The target is a DUF1993 domain-containing protein from Caulobacter.

Target sequence: MDLHAIAVPTYVNMMKGLIGQLSKGEAFAAETGLAPADLIGARLAPDMFPLSTQVRFVCVQASDLLRHLTGADSFAPAEDATDFDGLRAQLTDAIARLEAAPASALDAAKDKAVELKLPNGMAFDMTGEQFVRDWGFAQVYFHLTTAYAILRHKGVPLGKADWVPHMFAYIRPGTLPGG

Starting nanobody, numbered sequentially along the chain: QVQLVESGGGLVQPGGSLRLSCAASGSTINLFGMGWYRQAPGKQRELVAHIFKGGFFNYADSVKGRFTISRDNAKNTVYLQMNSLKPEDTAVYYCNELTQVSPGDTISKSDFKTSWGQGTQVTVSS

Co-folded model of the target and the binder:
């Protein structure tokens, strides 16, 4: 499995989708009179992270992909964004960093030893392929899905096309709405 | 109320270039995609290029490598740069807009409303 070809487009496509979802959230707040901070600070449960943190942690997953596979310095945002422009800027920066990563550097990490350390002191010893397959995808999709769910729960009119807009690049001619 | 305004059509020699533009005059934030279709006399209208939310795009095989679609999000304007034009590209080119009207747990044609411009003639002839 070529790690760059699988991981980078996956993270980038989904992050571009999230930028679109956030833009719909901003428009929804303006249209309905909901304060932007009430949406940005919303959470699904009292002990789950708010939207602002979910977005930052998506960016953390992008940074961690490159850090663990290539040894690159972290570009993870240190703080939650406080407005929609900031949320989108964090994602745009992470996308640019992912797109700039050399394919050869990620692909070379397939069998590389990777140590995943958690803040609580637990550590996992993995290969680069195991890291991407078993941790990286799970983490990024968790935060992406939670961000989508927060927005949808608050009434933002998101649907599955907002989740996978990149699928339209593959649509068979003639089956597109409008023919 | 949404009006699509095409411009940039005309007569050009084979091998030449044209740039089409299409501006949406409406004010919807639910814009999902904009694109171009074309119809030659006696033929069915066919997709040329479409750009979707997030910057994703789809091209007809016959124009890949020669045509480039792009969008200016601030202006709600889509552009079609047409290079290396051939007589076979002669057609009326229609701007198309996709607007999301109903969210859902699946992707369905009923999630979208389509709007069409009046068309602009492109003629490639020596």
């Amino acid at each position: 499995m070529d790690l760059h070809a699988i991981a980078v487009p996956t993270y980038v496509n989904m992050m571009k989708g999230l930028i679109g979802q956030l833009s719909k959230g901003e428009a929804f707040a303006a249209e309905t009179g909901l304060a932007p901070a009430d949406l940005i600070g919303a959470r699904l449960a009292p002990d789950m992270f708010p939207l602002s943190t979910q977005v930052r942690f998506v960016c953390v997953q992008a940074s961690d992909l490159l850090r663990h596979l290539t040894g690159a310095d972290s570009f993870a945002p240190a703080e939650d964004a406080t407005d929609f422009d900031g949320l989108r800027a964090q994602l745009t920066d992470a996308i640019a960093r992912l797109e700039a990563a050399p394919a050869s550097a990620l692909d070379a990490a397939k069998d590389k030893a990777v140590e995943l350390k958690l803040p609580n002191g637990m550590a996992f010893d993995m290969t680069g392929e195991q890291f991407v397959r078993d941790w990286g995808f799970a983490q990024v999709y968790f935060h992406l899905t939670t961000a989508y769910a927060i927005l949808r729960h608050k009434g933002v009119p998101l649907g599955k096309a907002d989740w996978v807009p990149h699928m339209f690049a593959y649509i068979r001619p003639g089956t597109l709405p409008g023919g | 109320q949404v009006q699509l305004v095409e411009s940039g059509g005309g007569l050009v020699q084979p091998g030449g270039s044209l740039r089409l533009s299409c501006a949406a005059s409406g004010s919807t934030i639910n814009l999902f995609g904009m694109g171009w279709y074309r119809q030659a006399p006696g033929k069915q209208r066919e997709l040329v290029a479409h750009i979707f939310k997030g910057g994703f795009f789809n091209y007809a095989d016959s124009v890949k490598g020669r045509f480039t679609i792009s969008r200016d999000n601030a202006k709600n304007t889509v552009y079609l740069q047409m290079n290396s034009l051939k007589p076979e590209d002669t057609a009326v080119y229609y701007c198309n807009e996709l607007t999301q009207v109903s969210p859902g747990d699946t992707i369905s044609k009923s999630d979208f409303k389509t709007s069409w411009g009046q068309g602009t003639q492109v003629t490639v002839s020596s």

All structures here are computed models, and the binding outcomes drawn from them are predictions rather than measurements.

The first mutant changes the nanobody's F to Q at position 56, F to L at 57 and F to M at 112, and is predicted to weaken binding greatly. No reliable complex emerges. In the starting design, F56 in CDR2 lies against target N13, K16, P165 and H166, while F112 in CDR3 meets target F168 and P177. Losing either ring could matter, but their effects cannot be separated.

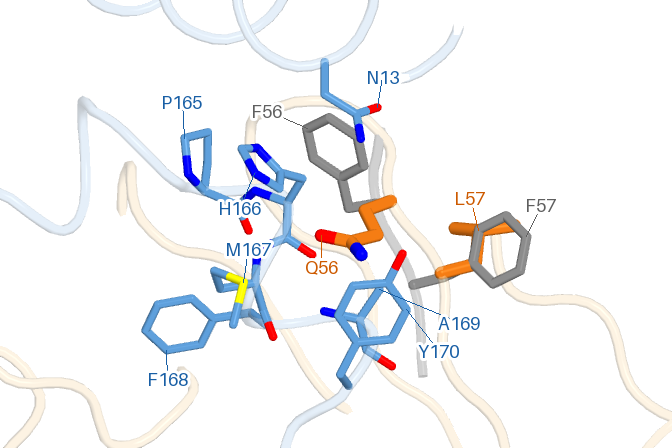
F to Q at 56 and F to L at 57, overlaid on the earlier pose near target N13, P165 and H166, with old side chains gray, new ones orange and target residues blue. Dashes in these pictures mark polar contacts in a single prediction; the text counts only contacts that most of the models share.

With F to W at position 52, K to Y at 53 and F to I at 112, predicted binding is sharply reduced, and the pose is again uncertain. The original F52 covers target F168 and L176, where a larger ring may not fit. Tyrosine also cannot replace the salt bridge from K53 to target D162.

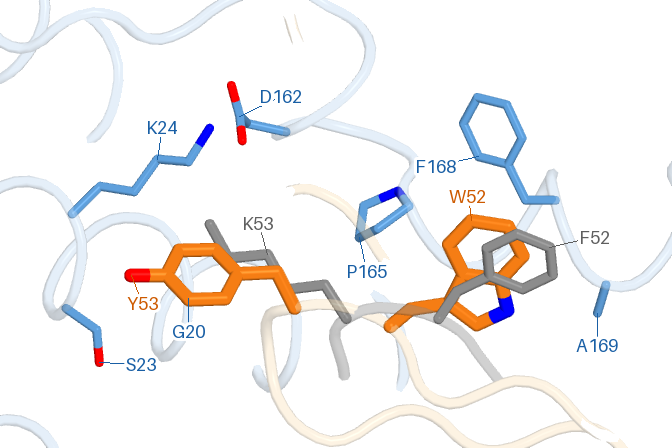
K to Y at 53 and F to W at 52, near target K24, D162 and F168.

N to K at position 58 is predicted to strengthen binding. This CDR2 asparagine hydrogen-bonds to the target backbone at A169 and I171. Lysine keeps the bond to I171 and also rests against I171 and P173, so its long hydrocarbon stem probably adds useful nonpolar contact. This mutant becomes the working design.

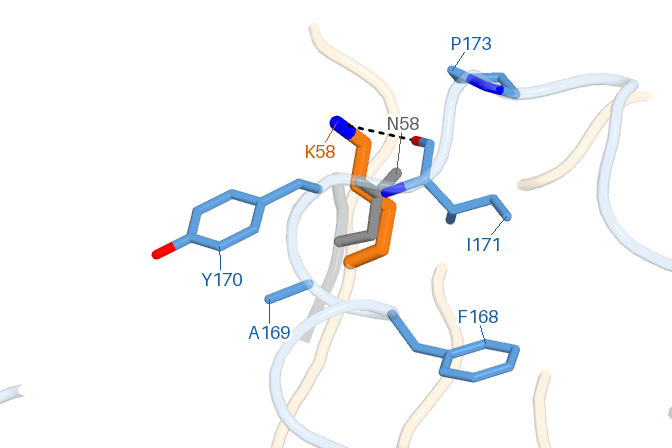
N to K at 58, beside target A169, I171 and P173.

K to R at position 109, in CDR3, is predicted to be damaging. Lysine lies along target T175 and P177, whereas arginine keeps the P177 contact and hydrogen-bonds to the backbone of T175 and L176. These contacts do not explain the loss, and K109 stays.

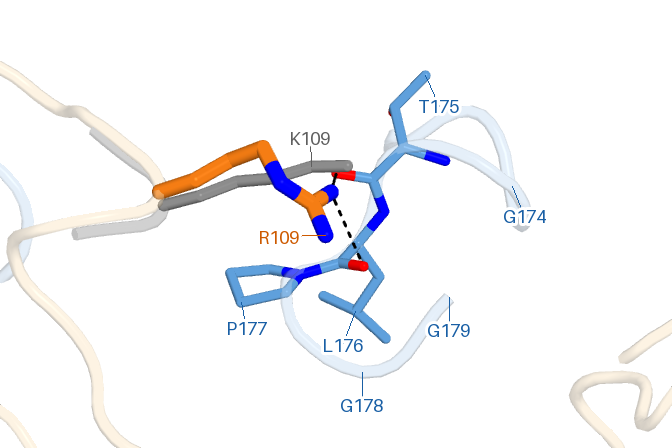
K to R at 109, beside target T175, L176 and P177.

Combining F to L at position 56, K to H at 58, L to F at 98 and F to Y at 112 is predicted to be very damaging. The model cannot place the nanobody with confidence. Leucine offers less surface than F56, histidine lacks the reach of K58, and both CDR3 mutations enlarge residues that already touch target P177. Any of these could contribute.

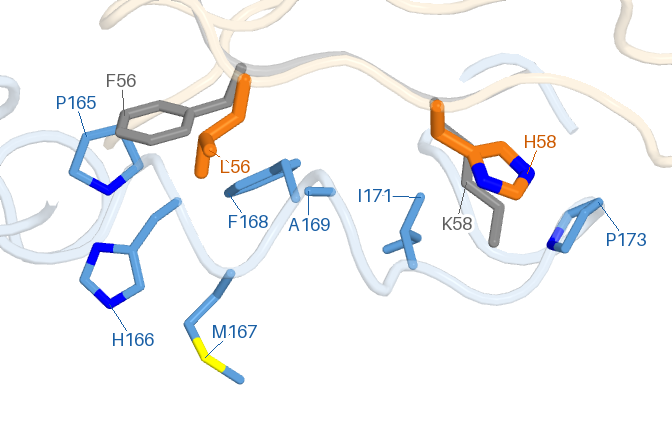
F to L at 56 and K to H at 58, overlaid on the earlier pose near target P165, H166, I171 and P173.

The next mutant carries N to K at position 30, F to S at 56, P to L at 103 and G to K at 104. Predicted binding is greatly reduced, with no dependable pose. Serine removes the broad ring of F56. The CDR3 mutations may also reshape the turn where P103 touches target P157 and the backbone of G104 pairs with that of target K160.

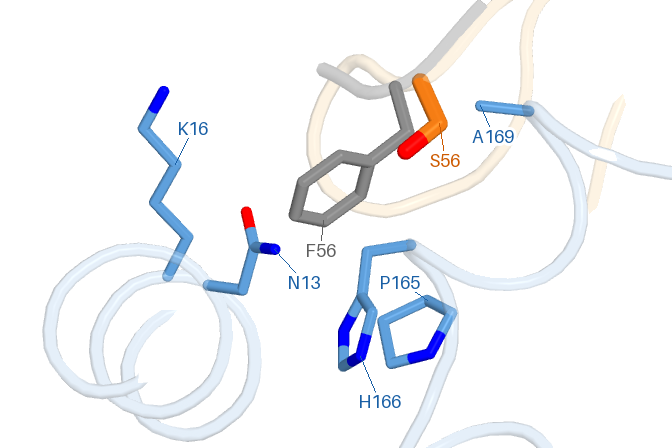
F to S at 56, near target N13, K16, P165 and H166.

F to T at position 57 is predicted to weaken binding. Either side chain only grazes target A169, so direct contacts give little explanation. The phenylalanine may help shape CDR2, and the working design keeps it.

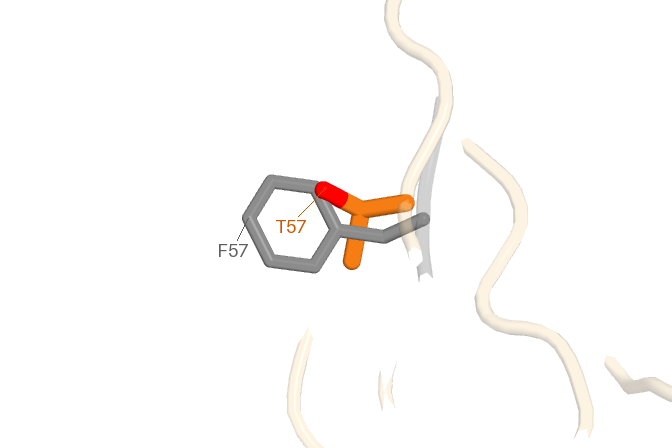
F to T at 57, with no target residue close enough to draw.

Predicted binding is improved by I to S at position 29, Q to M at 100 and T to V at 114. In CDR1, serine trades isoleucine's contact with target A27, F28 and E31 for a hydrogen bond to E31. Methionine gives up glutamine's hydrogen bonds to target K24 and D162 and instead lies against A161 and D162. Valine touches target G178 as well as P177, and its nonpolar side chain plausibly suits this proline and glycine stretch. No single mutation can take the credit, and all three enter the working design.

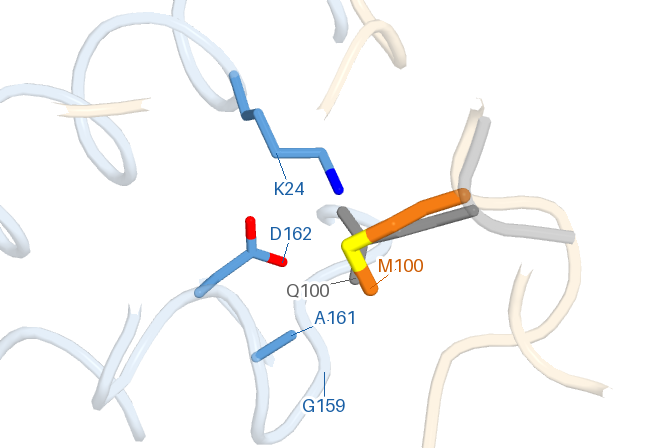
Q to M at 100, near target K24, A161 and D162.

F to I at position 32, K to N at 58, P to G at 103 and K to E at 109 together are predicted to weaken binding severely. No trustworthy pose is found. The mutant removes the CDR1 ring that spans target A161, P165 and F168, and undoes the earlier gain at 58. Glycine may also loosen CDR3, and glutamate reverses the charge beside target T175 and P177.

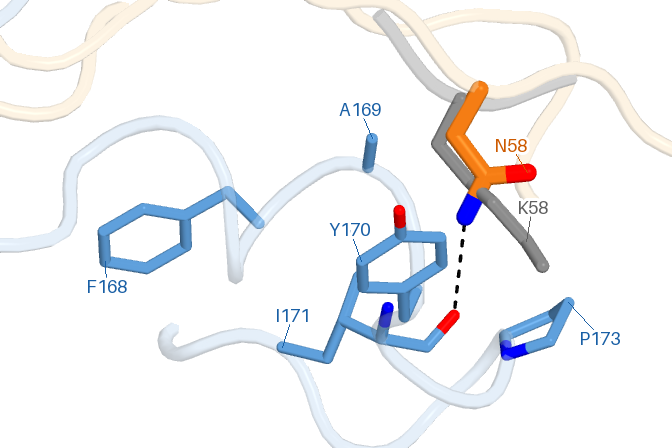
K to N at 58, beside target A169, I171 and P173.

On its own, F to Y at position 112 is predicted to be damaging. Phenylalanine touches target F168 and P177, but tyrosine retains only P177, and the nanobody's M100 loses contact with target A161. The added hydroxyl probably fits poorly in these nonpolar surroundings, so F112 stays.

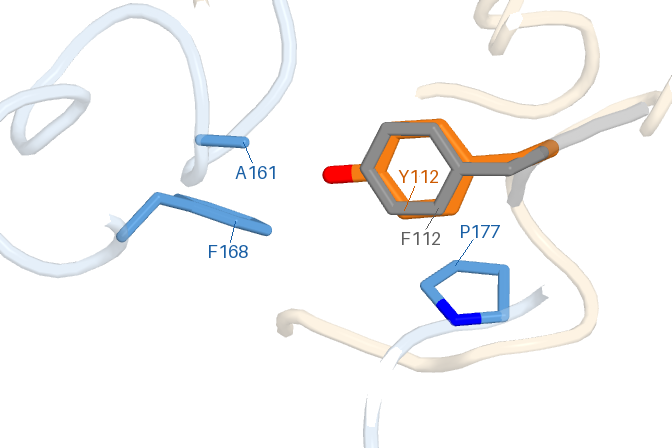
F to Y at 112, near target A161, F168 and P177.

For F to M at position 32, K to M at 58 and I to V at 107, predicted binding is much reduced. M32 keeps target A161 but loses P165 and F168. M58 still lies against target I171 and P173, but has no amine to bond to the backbone. The shorter V107 in CDR3 retains target K160 and loses A161. These losses probably add up, along with that of the hydrogen bond from S29 to target E31.

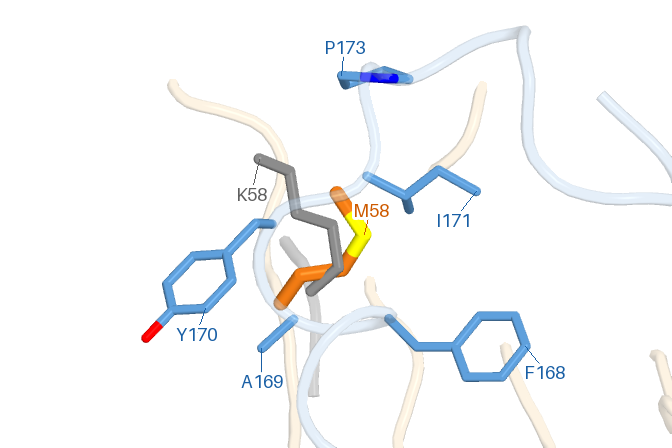
K to M at 58, beside target I171 and P173.

A mutant with N to G at position 30, L to V at 31, K to S at 53 and K to R at 109 is predicted to be advantageous. Positions 30 and 31 make only glancing contact, but their neighbors S27 and T28 gain hydrogen bonds to target E31, suggesting that CDR1 settles differently. Serine at 53 removes a positive charge close to target K24. R109 hydrogen-bonds to the target backbone at T175, L176 and P177.

Since R109 alone was unfavorable in an earlier design, the gain may come from the other mutations or depend on the new context. All four are carried into the working design.

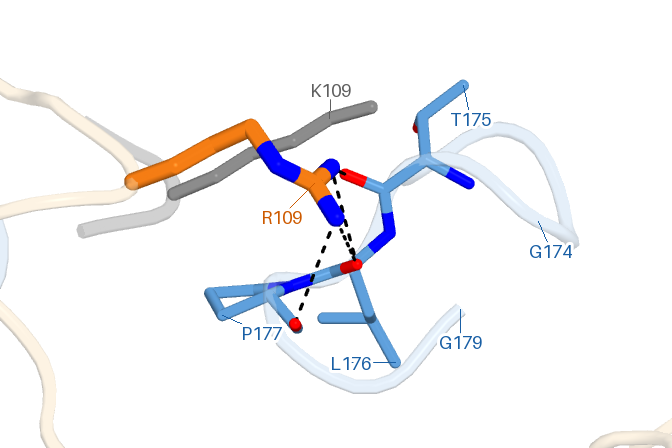
K to R at 109, along target T175, L176 and P177.

S to E at position 29, F to S at 32 and F to M at 57 are together predicted to be highly damaging. E29 keeps a backbone hydrogen bond to target E31, but replaces serine's side-chain bond with a likely repulsion between negative charges. S32 bonds to target K24 while abandoning phenylalanine's contacts with A161, D162, P165 and F168. M57, like F57, only brushes target A169.

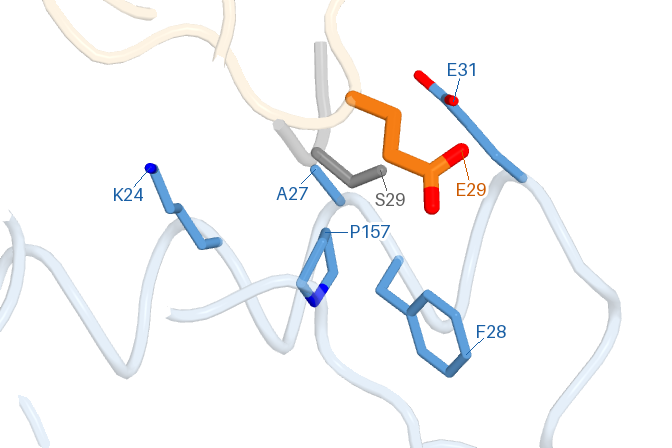
S to E at 29, near target A27, F28, E31 and P157.

With S to N at position 53, G to D at 54, K to N at 58 and I to F at 107, predicted binding is greatly reduced. The model settles on no reliable arrangement. Besides giving up the favorable K58, this mutant enlarges two small CDR2 residues near target G20 and puts a ring where I107 meets target K160 and A161. Crowding is one possible cause.

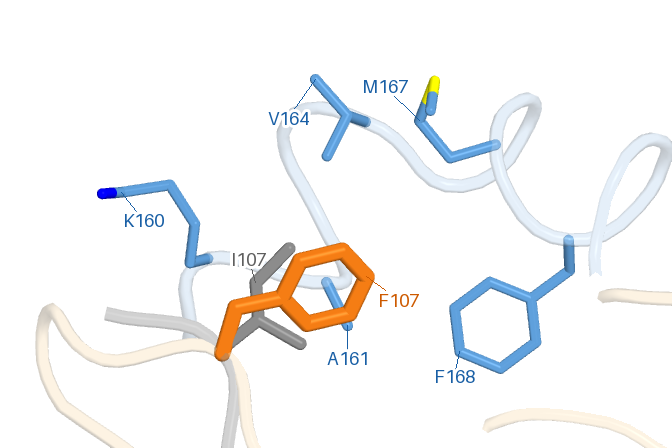
I to F at 107, near target K160, A161 and F168.

S to P at position 29, M to Q at 100, P to G at 103 and I to L at 107 are jointly predicted to weaken binding. Proline has neither a hydroxyl nor a backbone NH to offer target E31, and the bonds from S27 and T28 to E31 vanish too. G103 loses proline's side-chain contact and backbone hydrogen bond with target R152. Q100 touches target G159 as methionine does, and L107 adds contact with target F168, apparently too little to compensate.

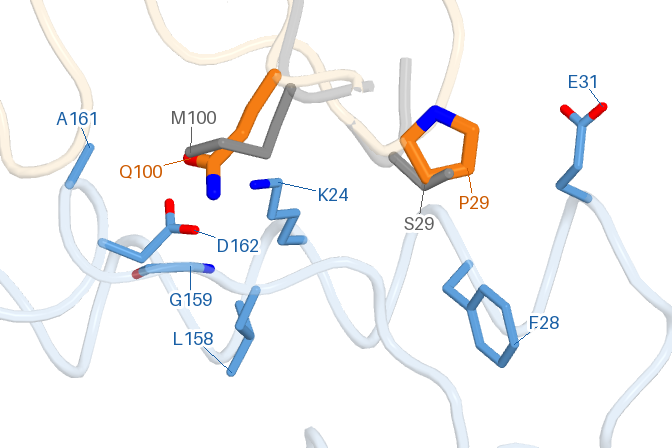
S to P at 29 and M to Q at 100, near target F28, E31 and G159.

The best design is therefore the working design carrying S29, G30, V31, S53, K58, M100, R109 and V114. Its modeled interface is confident, and its predicted binding is greatly improved over the start.

Final sequence: QVQLVESGGGLVQPGGSLRLSCAASGSTSGVFGMGWYRQAPGKQRELVAHIFSGGFFKYADSVKGRFTISRDNAKNTVYLQMNSLKPEDTAVYYCNELTMVSPGDTISRSDFKVSWGQGTQVTVSS

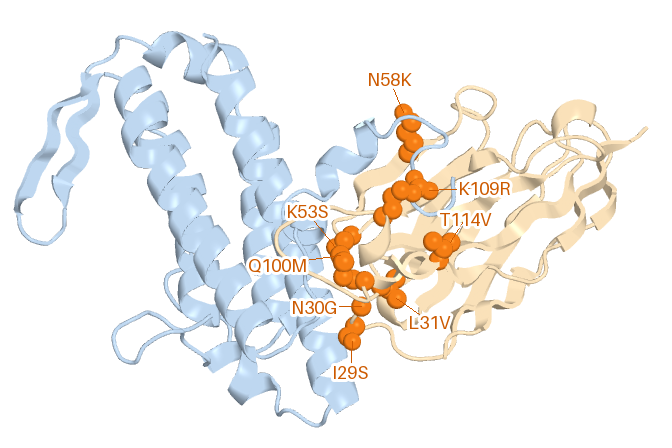
The final complex, with the target pale blue, the nanobody pale orange and side chains that differ from the start as orange spheres.

The predictions favor a nanobody that covers the target's P165, F168, L176 and P177 with nonpolar side chains. Phenylalanines at 32, 52 and 56 carry much of this interface, although their replacements come only in combined mutants. L98, F112 and V114 gather around target P177, and I107 covers K160 and A161. Single mutations support phenylalanine over tyrosine at 112 and over threonine at 57.

Around this core, the favored design supplies hydrogen-bond donors. Position 58 suits lysine, which both lies along target I171 and P173 and bonds to the backbone. Small hydroxyl residues at 27, 28 and 29 engage target E31, while R109 reaches the backbone from T175 to P177, though it is not favorable alone. The models argue against replacing the core rings and, less directly, against an acidic residue or proline facing E31, a positive charge beside target K24, and the loss of the nanobody's P103.